Designing an antibody Fv against a Bacteroidota acyl carrier protein

Target acyl carrier protein: MKNQEIIEKINGFLVEEFEVDADKITPEANLKETLGLDSLDYVDLVVVIESNFGFKVKGEDFVGIVNFQDFYNYILSKVGEKQEVK

Starting Fv: VH: EVQLVESGGGLVQPGRSLRLSCTASGFKFLYYSMSWVRQAPGKGLEWVAEIRYKVKNYHTEYAESVKGRFTISRDDSKSIVYLQMNSLRTEDTALYYCTRRRRVRRPYRGYRYSYLDVWGKGTTVTVSS VL: DIQMTQSPSSVSASVGDRVTITCRASQSISNELNWYQQKPGKAPKLLIYAASRLQSGVPSRFSGSGSGTDFTLTISSLQPEDFASYFCQQSYSDRLTFGGGTKVEME

Structure prediction before any mutation:
Amino acid sequence: MKNQEIIEKINGFLVEEFEVDADKITPEANLKETLGLDSLDYVDLVVVIESNFGFKVKGEDFVGIVNFQDFYNYILSKVGEKQEVK
Amino acid sequence: EVQLVESGGGLVQPGRSLRLSCTASGFKFLYYSMSWVRQAPGKGLEWVAEIRYKVKNYHTEYAESVKGRFTISRDDSKSIVYLQMNSLRTEDTALYYCTRRRRVRRPYRGYRYSYLDVWGKGTTVTVSS
Amino acid sequence: DIQMTQSPSSVSASVGDRVTITCRASQSISNELNWYQQKPGKAPKLLIYAASRLQSGVPSRFSGSGSGTDFTLTISSLQPEDFASYFCQQSYSDRLTFGGGTKVEME
Repeated sequence: MKNQEIIEKINGFLVEEFEVDADKITPEANLKETLGLDSLDYVDLVVVIESNFGFKVKGEDFVGIVNFQDFYNYILSKVGEKQEVK
Repeated sequence: EVQLVESGGGLVQPGRSLRLSCTASGFKFLYYSMSWVRQAPGKGLEWVAEIRYKVKNYHTEYAESVKGRFTISRDDSKSIVYLQMNSLRTEDTALYYCTRRRRVRRPYRGYRYSYLDVWGKGTTVTVSS
Repeated sequence: DIQMTQSPSSVSASVGDRVTITCRASQSISNELNWYQQKPGKAPKLLIYAASRLQSGVPSRFSGSGSGTDFTLTISSLQPEDFASYFCQQSYSDRLTFGGGTKVEME
């Protein structure tokens, strides 16, 4: 799966499952503020990530994820690990 | 500004075909599911068809009244939704609206819902001898 | 398909009146019920989704309630611009269905 396809998939579930207008998703925008996330919303975000990409999400993985670019980079890295042999 | 503009309506004879188009602007079309809803003269609203967006593999659904005769499709590069209407009947006479569907699913929070939040002005299809 | 029975089919009312419209589903649809307003010659407009959630820009005199099979749209104090037709619509099924509509007209 190419990086652009992964980013489109991420934006798709954010728009459809978190009711975010696609125009508000920019690399520099704050993830938590844009999505309006509370502690329970993070659980749904984890569920959606695991469902769409098939890797396990650990709570500590979100440390340092501030904006959408950080979020994309995290998922791209995890999908790369899953697809690759070392 | 978000807009949906339908075109391709007209007068056709029963048994013929017609293709409707809906041009979307002012939003990122790629991320949204799209639908058609029709309204016969002086009647209520009838949902016709839906097409999901690219990530949902463009999955389609149809009202029973049109299944097998109508085909919904989309061209994301042009931001257009189509409705191919074959084997038209007089009861297909209606004003056809293009709509955008929003969906929300939060399995942990325990809720889901959807709605048609943007509507075009419609294009008229008249099926008559 | 899920049948949506809407009542009344029409209401004669005056500005300032409280108007109540009901919608019944042929099976439980949880809270997956929307309300649309349609003025003559215009496209429908979303008012309420998920039974009770007000769409952005919709005046607070509109409210929705209900779950399961029985749902209500209430206009607390009818305004001149509220004379229109109103439709309920279920989104529980993959095949959406609408109620038959309620025309709210000037007495």

The site is strongly acidic. On the target it covers a helical stretch from Glu8 to Phe18, the Glu19 to Asp21 loop, nearby Ala22, Asp23 and Ile25, and a patch comprising Asp38, Leu40, Asp41, Val43 and Asp44. HC and LC denote the antibody's heavy and light chains, each numbered sequentially, and the starting contacts come from the HC loops CDR-H1, CDR-H2 and CDR-H3.

All structures and binding outcomes here are computed predictions, untested by experiment. Each candidate makes one edit to the parent, the best design so far.

1. Problem: HC Tyr53 in CDR-H2 lies against target Gly12 and Glu16, hydrogen bonding to Glu16 and the Gly12 backbone. What does Tyr53Lys do? Solution: Predicted binding is reduced, and the parent stays. Lysine keeps the backbone bond and forms a salt bridge with Glu16, but no longer rests on Gly12. A matching charge apparently does not make up for the ring's lost contact.

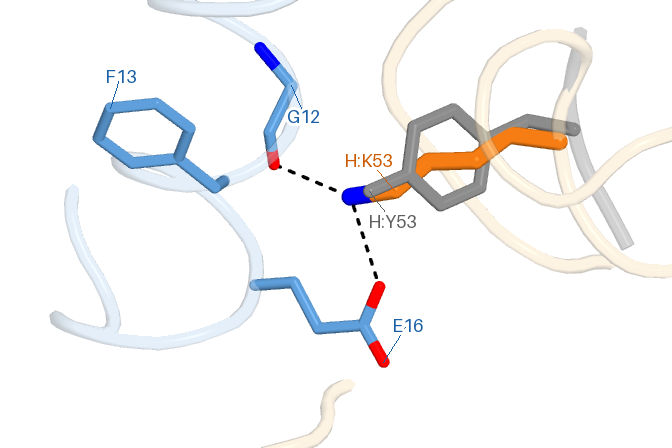
HC Tyr53Lys is shown with the old side chain in gray, the new one in orange, and target Gly12, Phe13 and Glu16 in blue. These views use one predicted model apiece and draw its polar contacts as dashes; the discussion ignores those that don't recur across predictions.

2. Problem: HC Arg105 in CDR-H3 only grazes target Glu17. How does Arg105Asn fare? Solution: The edit is predicted to be harmless, but brings no clear gain and is not kept. The backbone of HC Asn105 bonds to that of Glu17, while HC Arg106 loses its own bond there. The side chain at 105 probably contributes little.

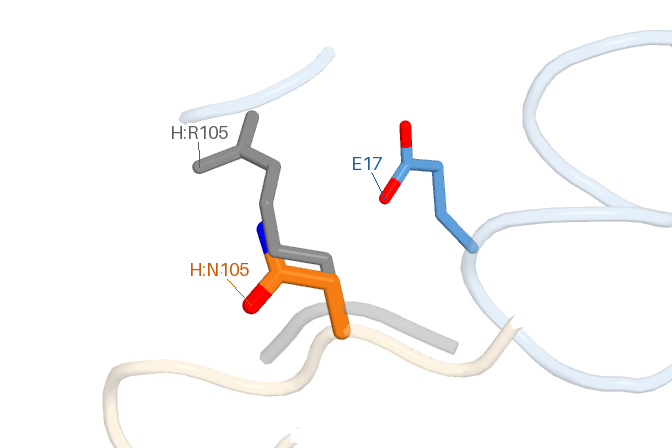
HC Arg105Asn is shown beside target Glu17.

3. Problem: HC Tyr31 in CDR-H1 covers target Glu8, Asn11, Gly12 and Val15 and hydrogen bonds to Asn11. What follows from Tyr31Leu? Solution: This edit is predicted to be harmful and is dropped. The candidate cannot be placed reliably on the target, so its contacts are unknown. Leucine lacks both the broad ring and the hydroxyl, which may be what suits tyrosine to this helix face.

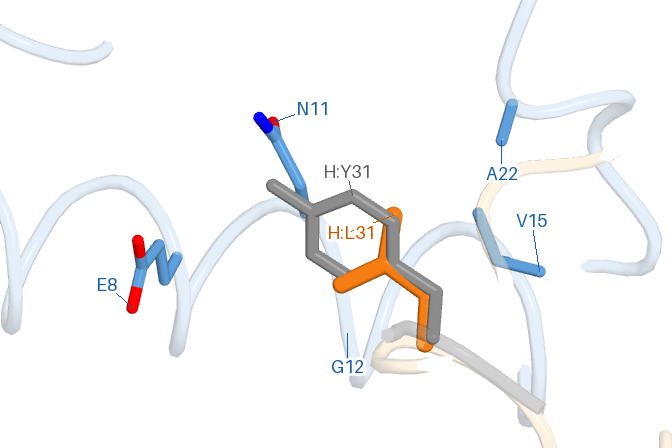
HC Tyr31Leu is shown with target Glu8, Asn11, Gly12, Val15 and Ala22.

4. Problem: HC Arg109 in CDR-H3 forms salt bridges with target Asp38 and Asp41, touches Leu40 and bonds through its backbone to Asp44. What is the effect of Arg109Tyr? Solution: Predicted binding is reduced, so arginine stays. Tyrosine merely rests against Asp44. New salt bridges from HC Lys56 to target Glu16 and from HC Arg106 to Asp44 seem not to repay the loss of charge pairing at 109.

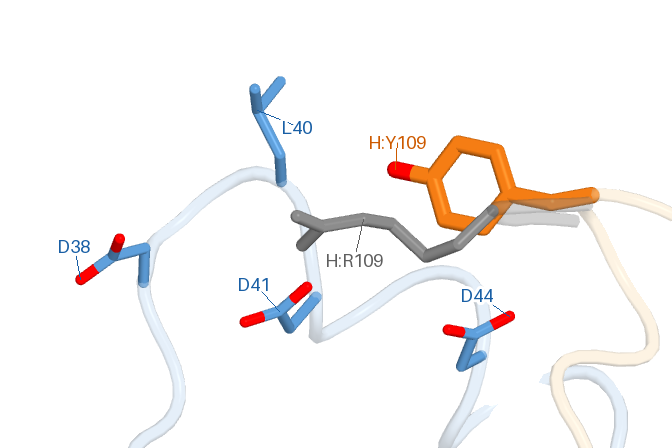
HC Arg109Tyr is shown with target Asp38, Leu40, Asp41 and Asp44.

5. Problem: HC Arg102 in CDR-H3 lies along target Glu19, bonds to its backbone and forms a salt bridge with Asp21. What happens with Arg102Ala? Solution: Predicted binding is greatly reduced, and the edit is discarded. No dependable bound arrangement emerges. A methyl group cannot match arginine's reach or hydrogen bonding, so an anchor on the target loop is probably lost.

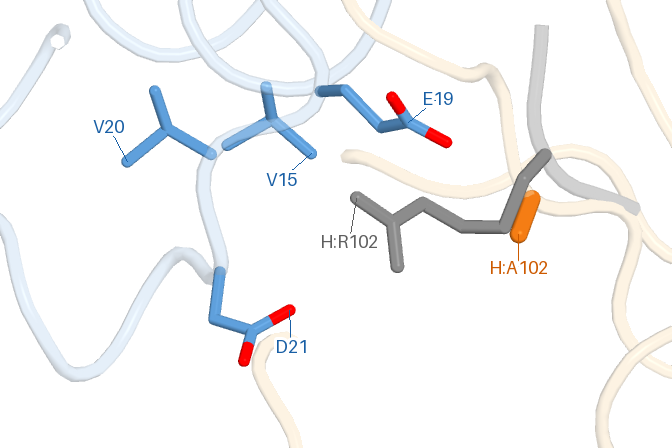
HC Arg102Ala, laid onto the parent's pose, is shown with target Val15, Glu19, Val20 and Asp21.

6. Problem: HC Val104 in CDR-H3 sits against target Glu19. What does Val104Thr change? Solution: Predicted binding is improved, and this candidate becomes the parent. Threonine hydrogen bonds to the target Glu17 backbone, and HC Arg105 replaces HC Arg106 as another partner of that backbone. A similar exchange made no difference in candidate 2, so the gain likely comes from adding a hydroxyl while keeping valine's compact, branched shape.

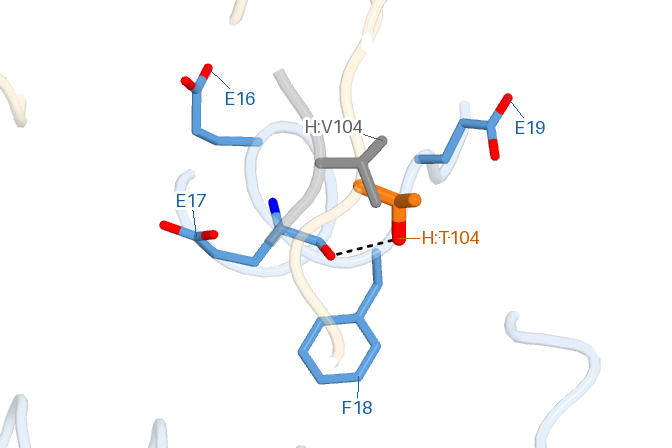
HC Val104Thr is shown with target Glu16, Glu17, Phe18 and Glu19.

7. Problem: HC Tyr108 in CDR-H3 rests on target Leu40 and Val43, with its backbone bonded to Asp44. How does Tyr108Ser compare? Solution: It is predicted to be very harmful, and tyrosine is retained. Serine still touches Val43 and adds hydrogen bonds to Asp44 and the Leu40 backbone. However, the packing against Leu40 disappears, as does the backbone bond from HC Arg109 to Asp44. Extra polar bonds appear a poor substitute for a ring covering nonpolar side chains.

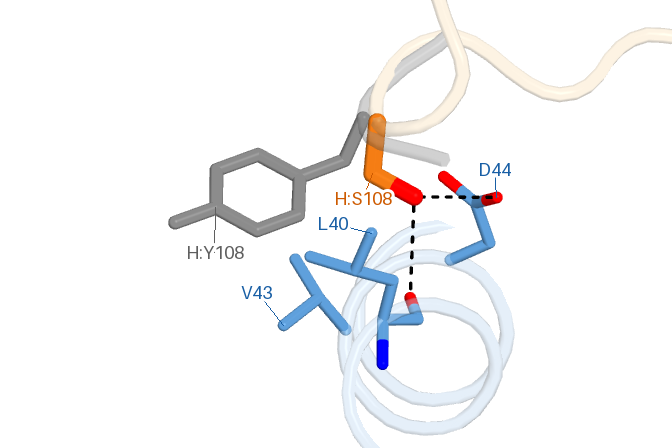
HC Tyr108Ser is shown with target Leu40, Val43 and Asp44.

8. Problem: HC Thr104 bonds to the backbone of target Glu17, amid several glutamates. What comes of Thr104Lys? Solution: Predicted binding is sharply reduced, so threonine remains. Lysine loses that bond and only brushes target Glu16, Glu17 and Glu19, although HC Arg106 regains its bond to the Glu17 backbone. Since valine and threonine both fare better, a short, branched shape seems to matter more here than charge.

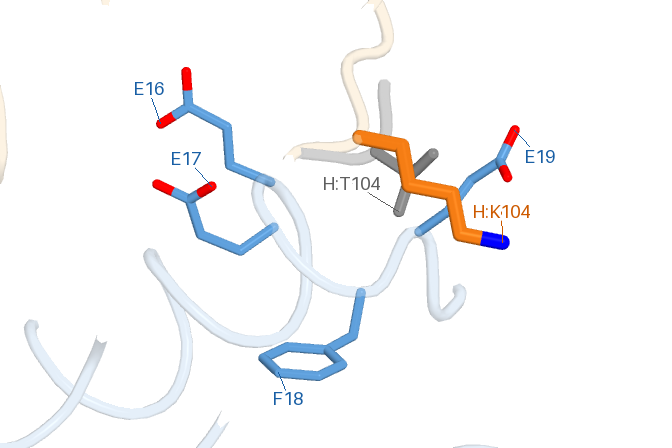
HC Thr104Lys is shown with target Glu16, Glu17, Phe18 and Glu19.

9. Problem: In the current parent, HC Tyr53 contacts target Gly12 and Glu16 and bonds to the Gly12 backbone. What does Tyr53Ala do? Solution: Predicted binding is greatly improved, and the edit is carried forward. Alanine touches Glu16, HC Ser33 gains hydrogen bonds to Glu16, and HC Val55 settles on Gly12, while HC Arg102 loses its salt bridge with target Asp21. A small residue may let its neighbors approach the helix in a way that neither tyrosine nor lysine allows.

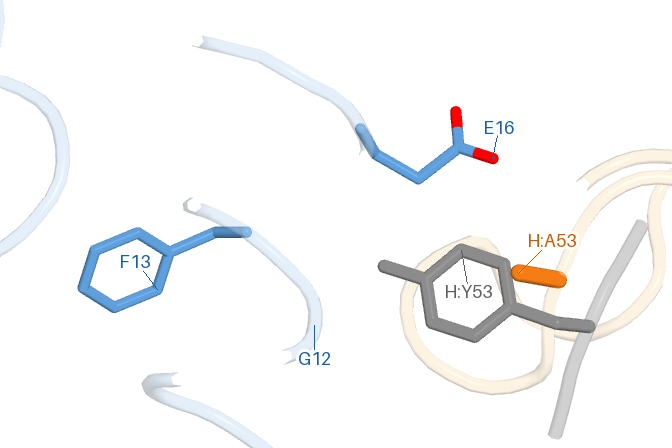
HC Tyr53Ala is shown with target Gly12, Phe13 and Glu16.

10. Problem: HC Arg102 now hydrogen bonds to the backbone of target Glu19 and Val20. What is the result of Arg102Tyr? Solution: The edit is predicted to be strongly harmful and is rejected. Tyrosine leans on Glu19 but makes neither bond. Together with the alanine result, this suggests that the loop calls for arginine's hydrogen bond donors, which bulk alone cannot replace.

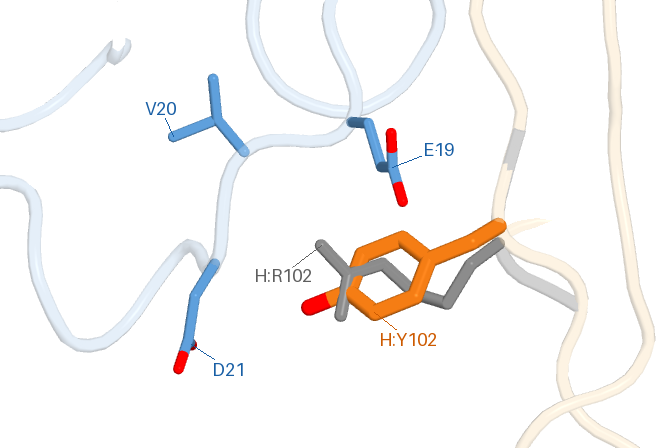
HC Arg102Tyr is shown with target Glu19, Val20 and Asp21.

11. Problem: HC Arg52 in CDR-H2 forms a salt bridge with target Glu16. How does Arg52Lys turn out? Solution: Predicted binding is essentially unchanged, and the parent stands. Lysine scarcely reaches Glu16, which also loses its contact with HC Ala53 and its bond to the HC Ser33 backbone. The contacts do not explain why these losses cost so little.

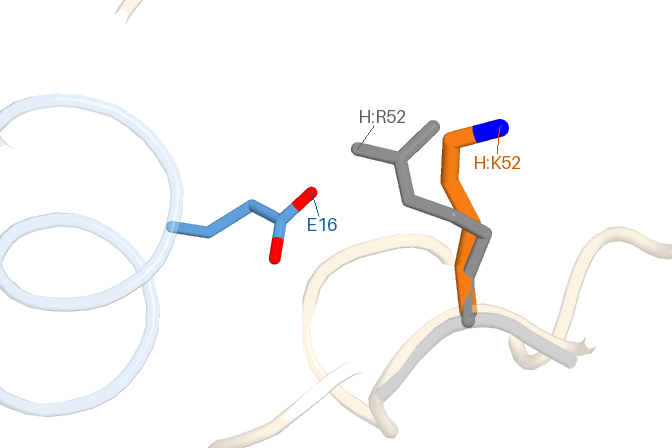
HC Arg52Lys is shown beside target Glu16.

12. Problem: HC Tyr108 still covers target Leu40 and Val43 and bonds through its backbone to Asp44. What follows from Tyr108Arg? Solution: Predicted binding is reduced, and the edit is set aside. Arginine keeps the backbone bond and lies against Val43 and Asp44, but leaves Leu40. Among other shifts, HC Arg109 loses its bond to Asp44. Serine caused these same losses, suggesting that the ring both covers Leu40 and positions its neighbor.

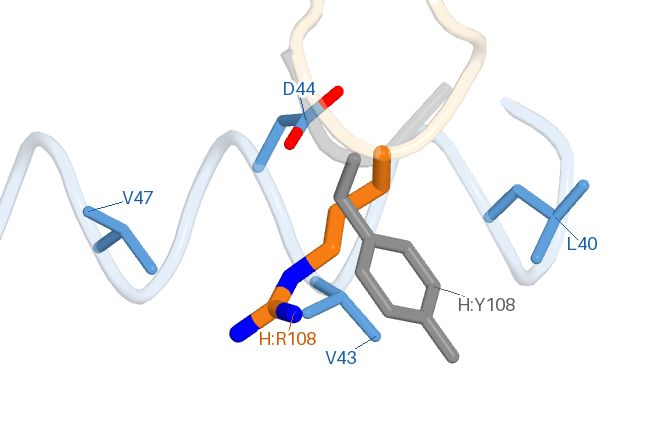
HC Tyr108Arg is shown with target Leu40, Val43, Asp44 and Val47.

13. Problem: HC Arg109 still pairs with target Asp38 and Asp41, touches Leu40 and bonds to Asp44. What does Arg109Tyr do in a parent carrying HC Ala53 and Thr104? Solution: It is again predicted to be harmful and is not adopted. This time tyrosine rests on Leu40 and bonds to its backbone. The salt bridges at 109 vanish in both settings, making their loss the likely cause.

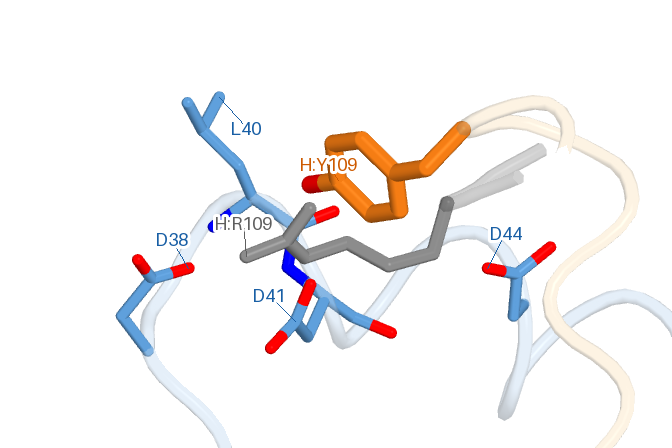
HC Arg109Tyr is shown with target Asp38, Leu40, Asp41 and Asp44.

14. Problem: HC Phe27 in CDR-H1 makes only glancing contact with target Asp23. What is the effect of Phe27Val? Solution: The candidate leaves predicted binding about unchanged and does not replace the parent. Valine has no lasting contact with the target, while HC Arg102 recovers its salt bridge with Asp21. Position 27 is probably peripheral to the interface.

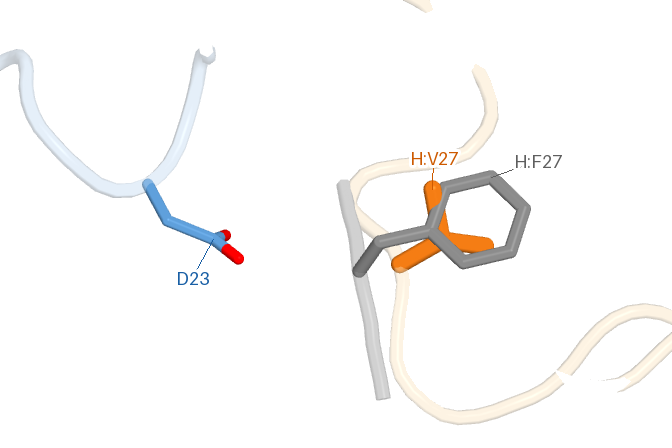
HC Phe27Val is shown beside target Asp23.

15. Problem: HC Arg103 in CDR-H3 lies against target Glu16, forms a salt bridge with it and shares a backbone hydrogen bond with Glu19. What happens with Arg103Phe? Solution: The edit is predicted to be helpful and is kept. Phenylalanine gives up the salt bridge but preserves the packing and the backbone bond. HC Arg102 regains its bridge to target Asp21, and HC Ser33 loses its backbone bond to Glu16. The Asp21 bridge also returned in candidate 14 without benefit, so the contacts do not fully explain the gain. With HC Arg52 already pairing with Glu16, a ring may serve better here than another charge.

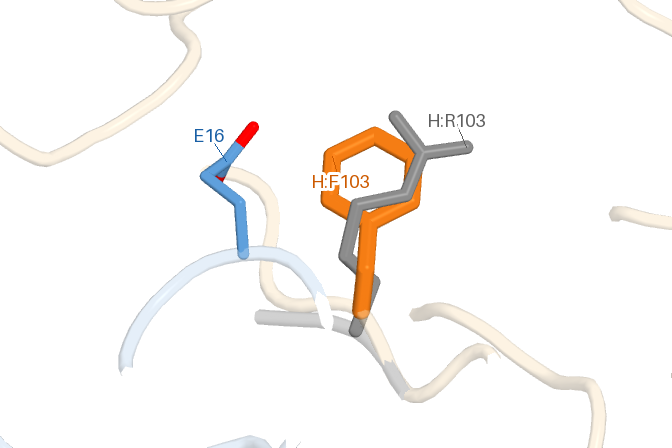
HC Arg103Phe is shown beside target Glu16.

The best design overall carries HC Tyr53Ala, Arg103Phe and Val104Thr, with the LC unaltered. Its interface is modelled with confidence, and its predicted binding is greatly improved over the start.

Final Fv: VH: EVQLVESGGGLVQPGRSLRLSCTASGFKFLYYSMSWVRQAPGKGLEWVAEIRAKVKNYHTEYAESVKGRFTISRDDSKSIVYLQMNSLRTEDTALYYCTRRRFTRRPYRGYRYSYLDVWGKGTTVTVSS VL: DIQMTQSPSSVSASVGDRVTITCRASQSISNELNWYQQKPGKAPKLLIYAASRLQSGVPSRFSGSGSGTDFTLTISSLQPEDFASYFCQQSYSDRLTFGGGTKVEME

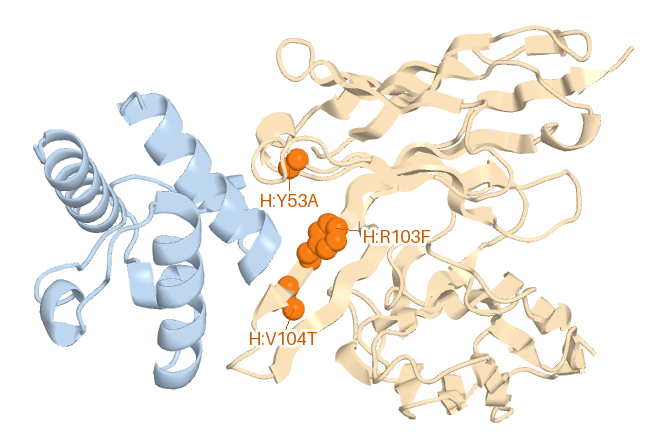
The whole final complex is shown with the target in pale blue, the binder in pale orange and the side chains that differ from the start as orange spheres.

Against this acidic target, the predictions favor positive charge at particular places: HC Arg102, bonding to the backbone of target Glu19 and Val20, and HC Arg109, pairing with Asp38 and Asp41. They favor aromatic rings at HC 31 on the helix around target Gly12, at HC 108 over Leu40 and Val43, and at HC 103 against Glu16. Compact residues are preferred elsewhere, with alanine at HC 53 and threonine at HC 104, where it can bond to the target backbone. HC Tyr32, Arg106, Tyr113 and Tyr115 also contribute modelled contacts, though no edit tests them.

The predictions argue against removing the rings at HC 31 and 108, replacing the arginines at HC 102 and 109, or adding positive charge simply because an acid is near. Lysine at HC 53 or 104 and arginine at HC 108 all reduce predicted binding, which suggests that a side chain must fit its spot before its charge can help.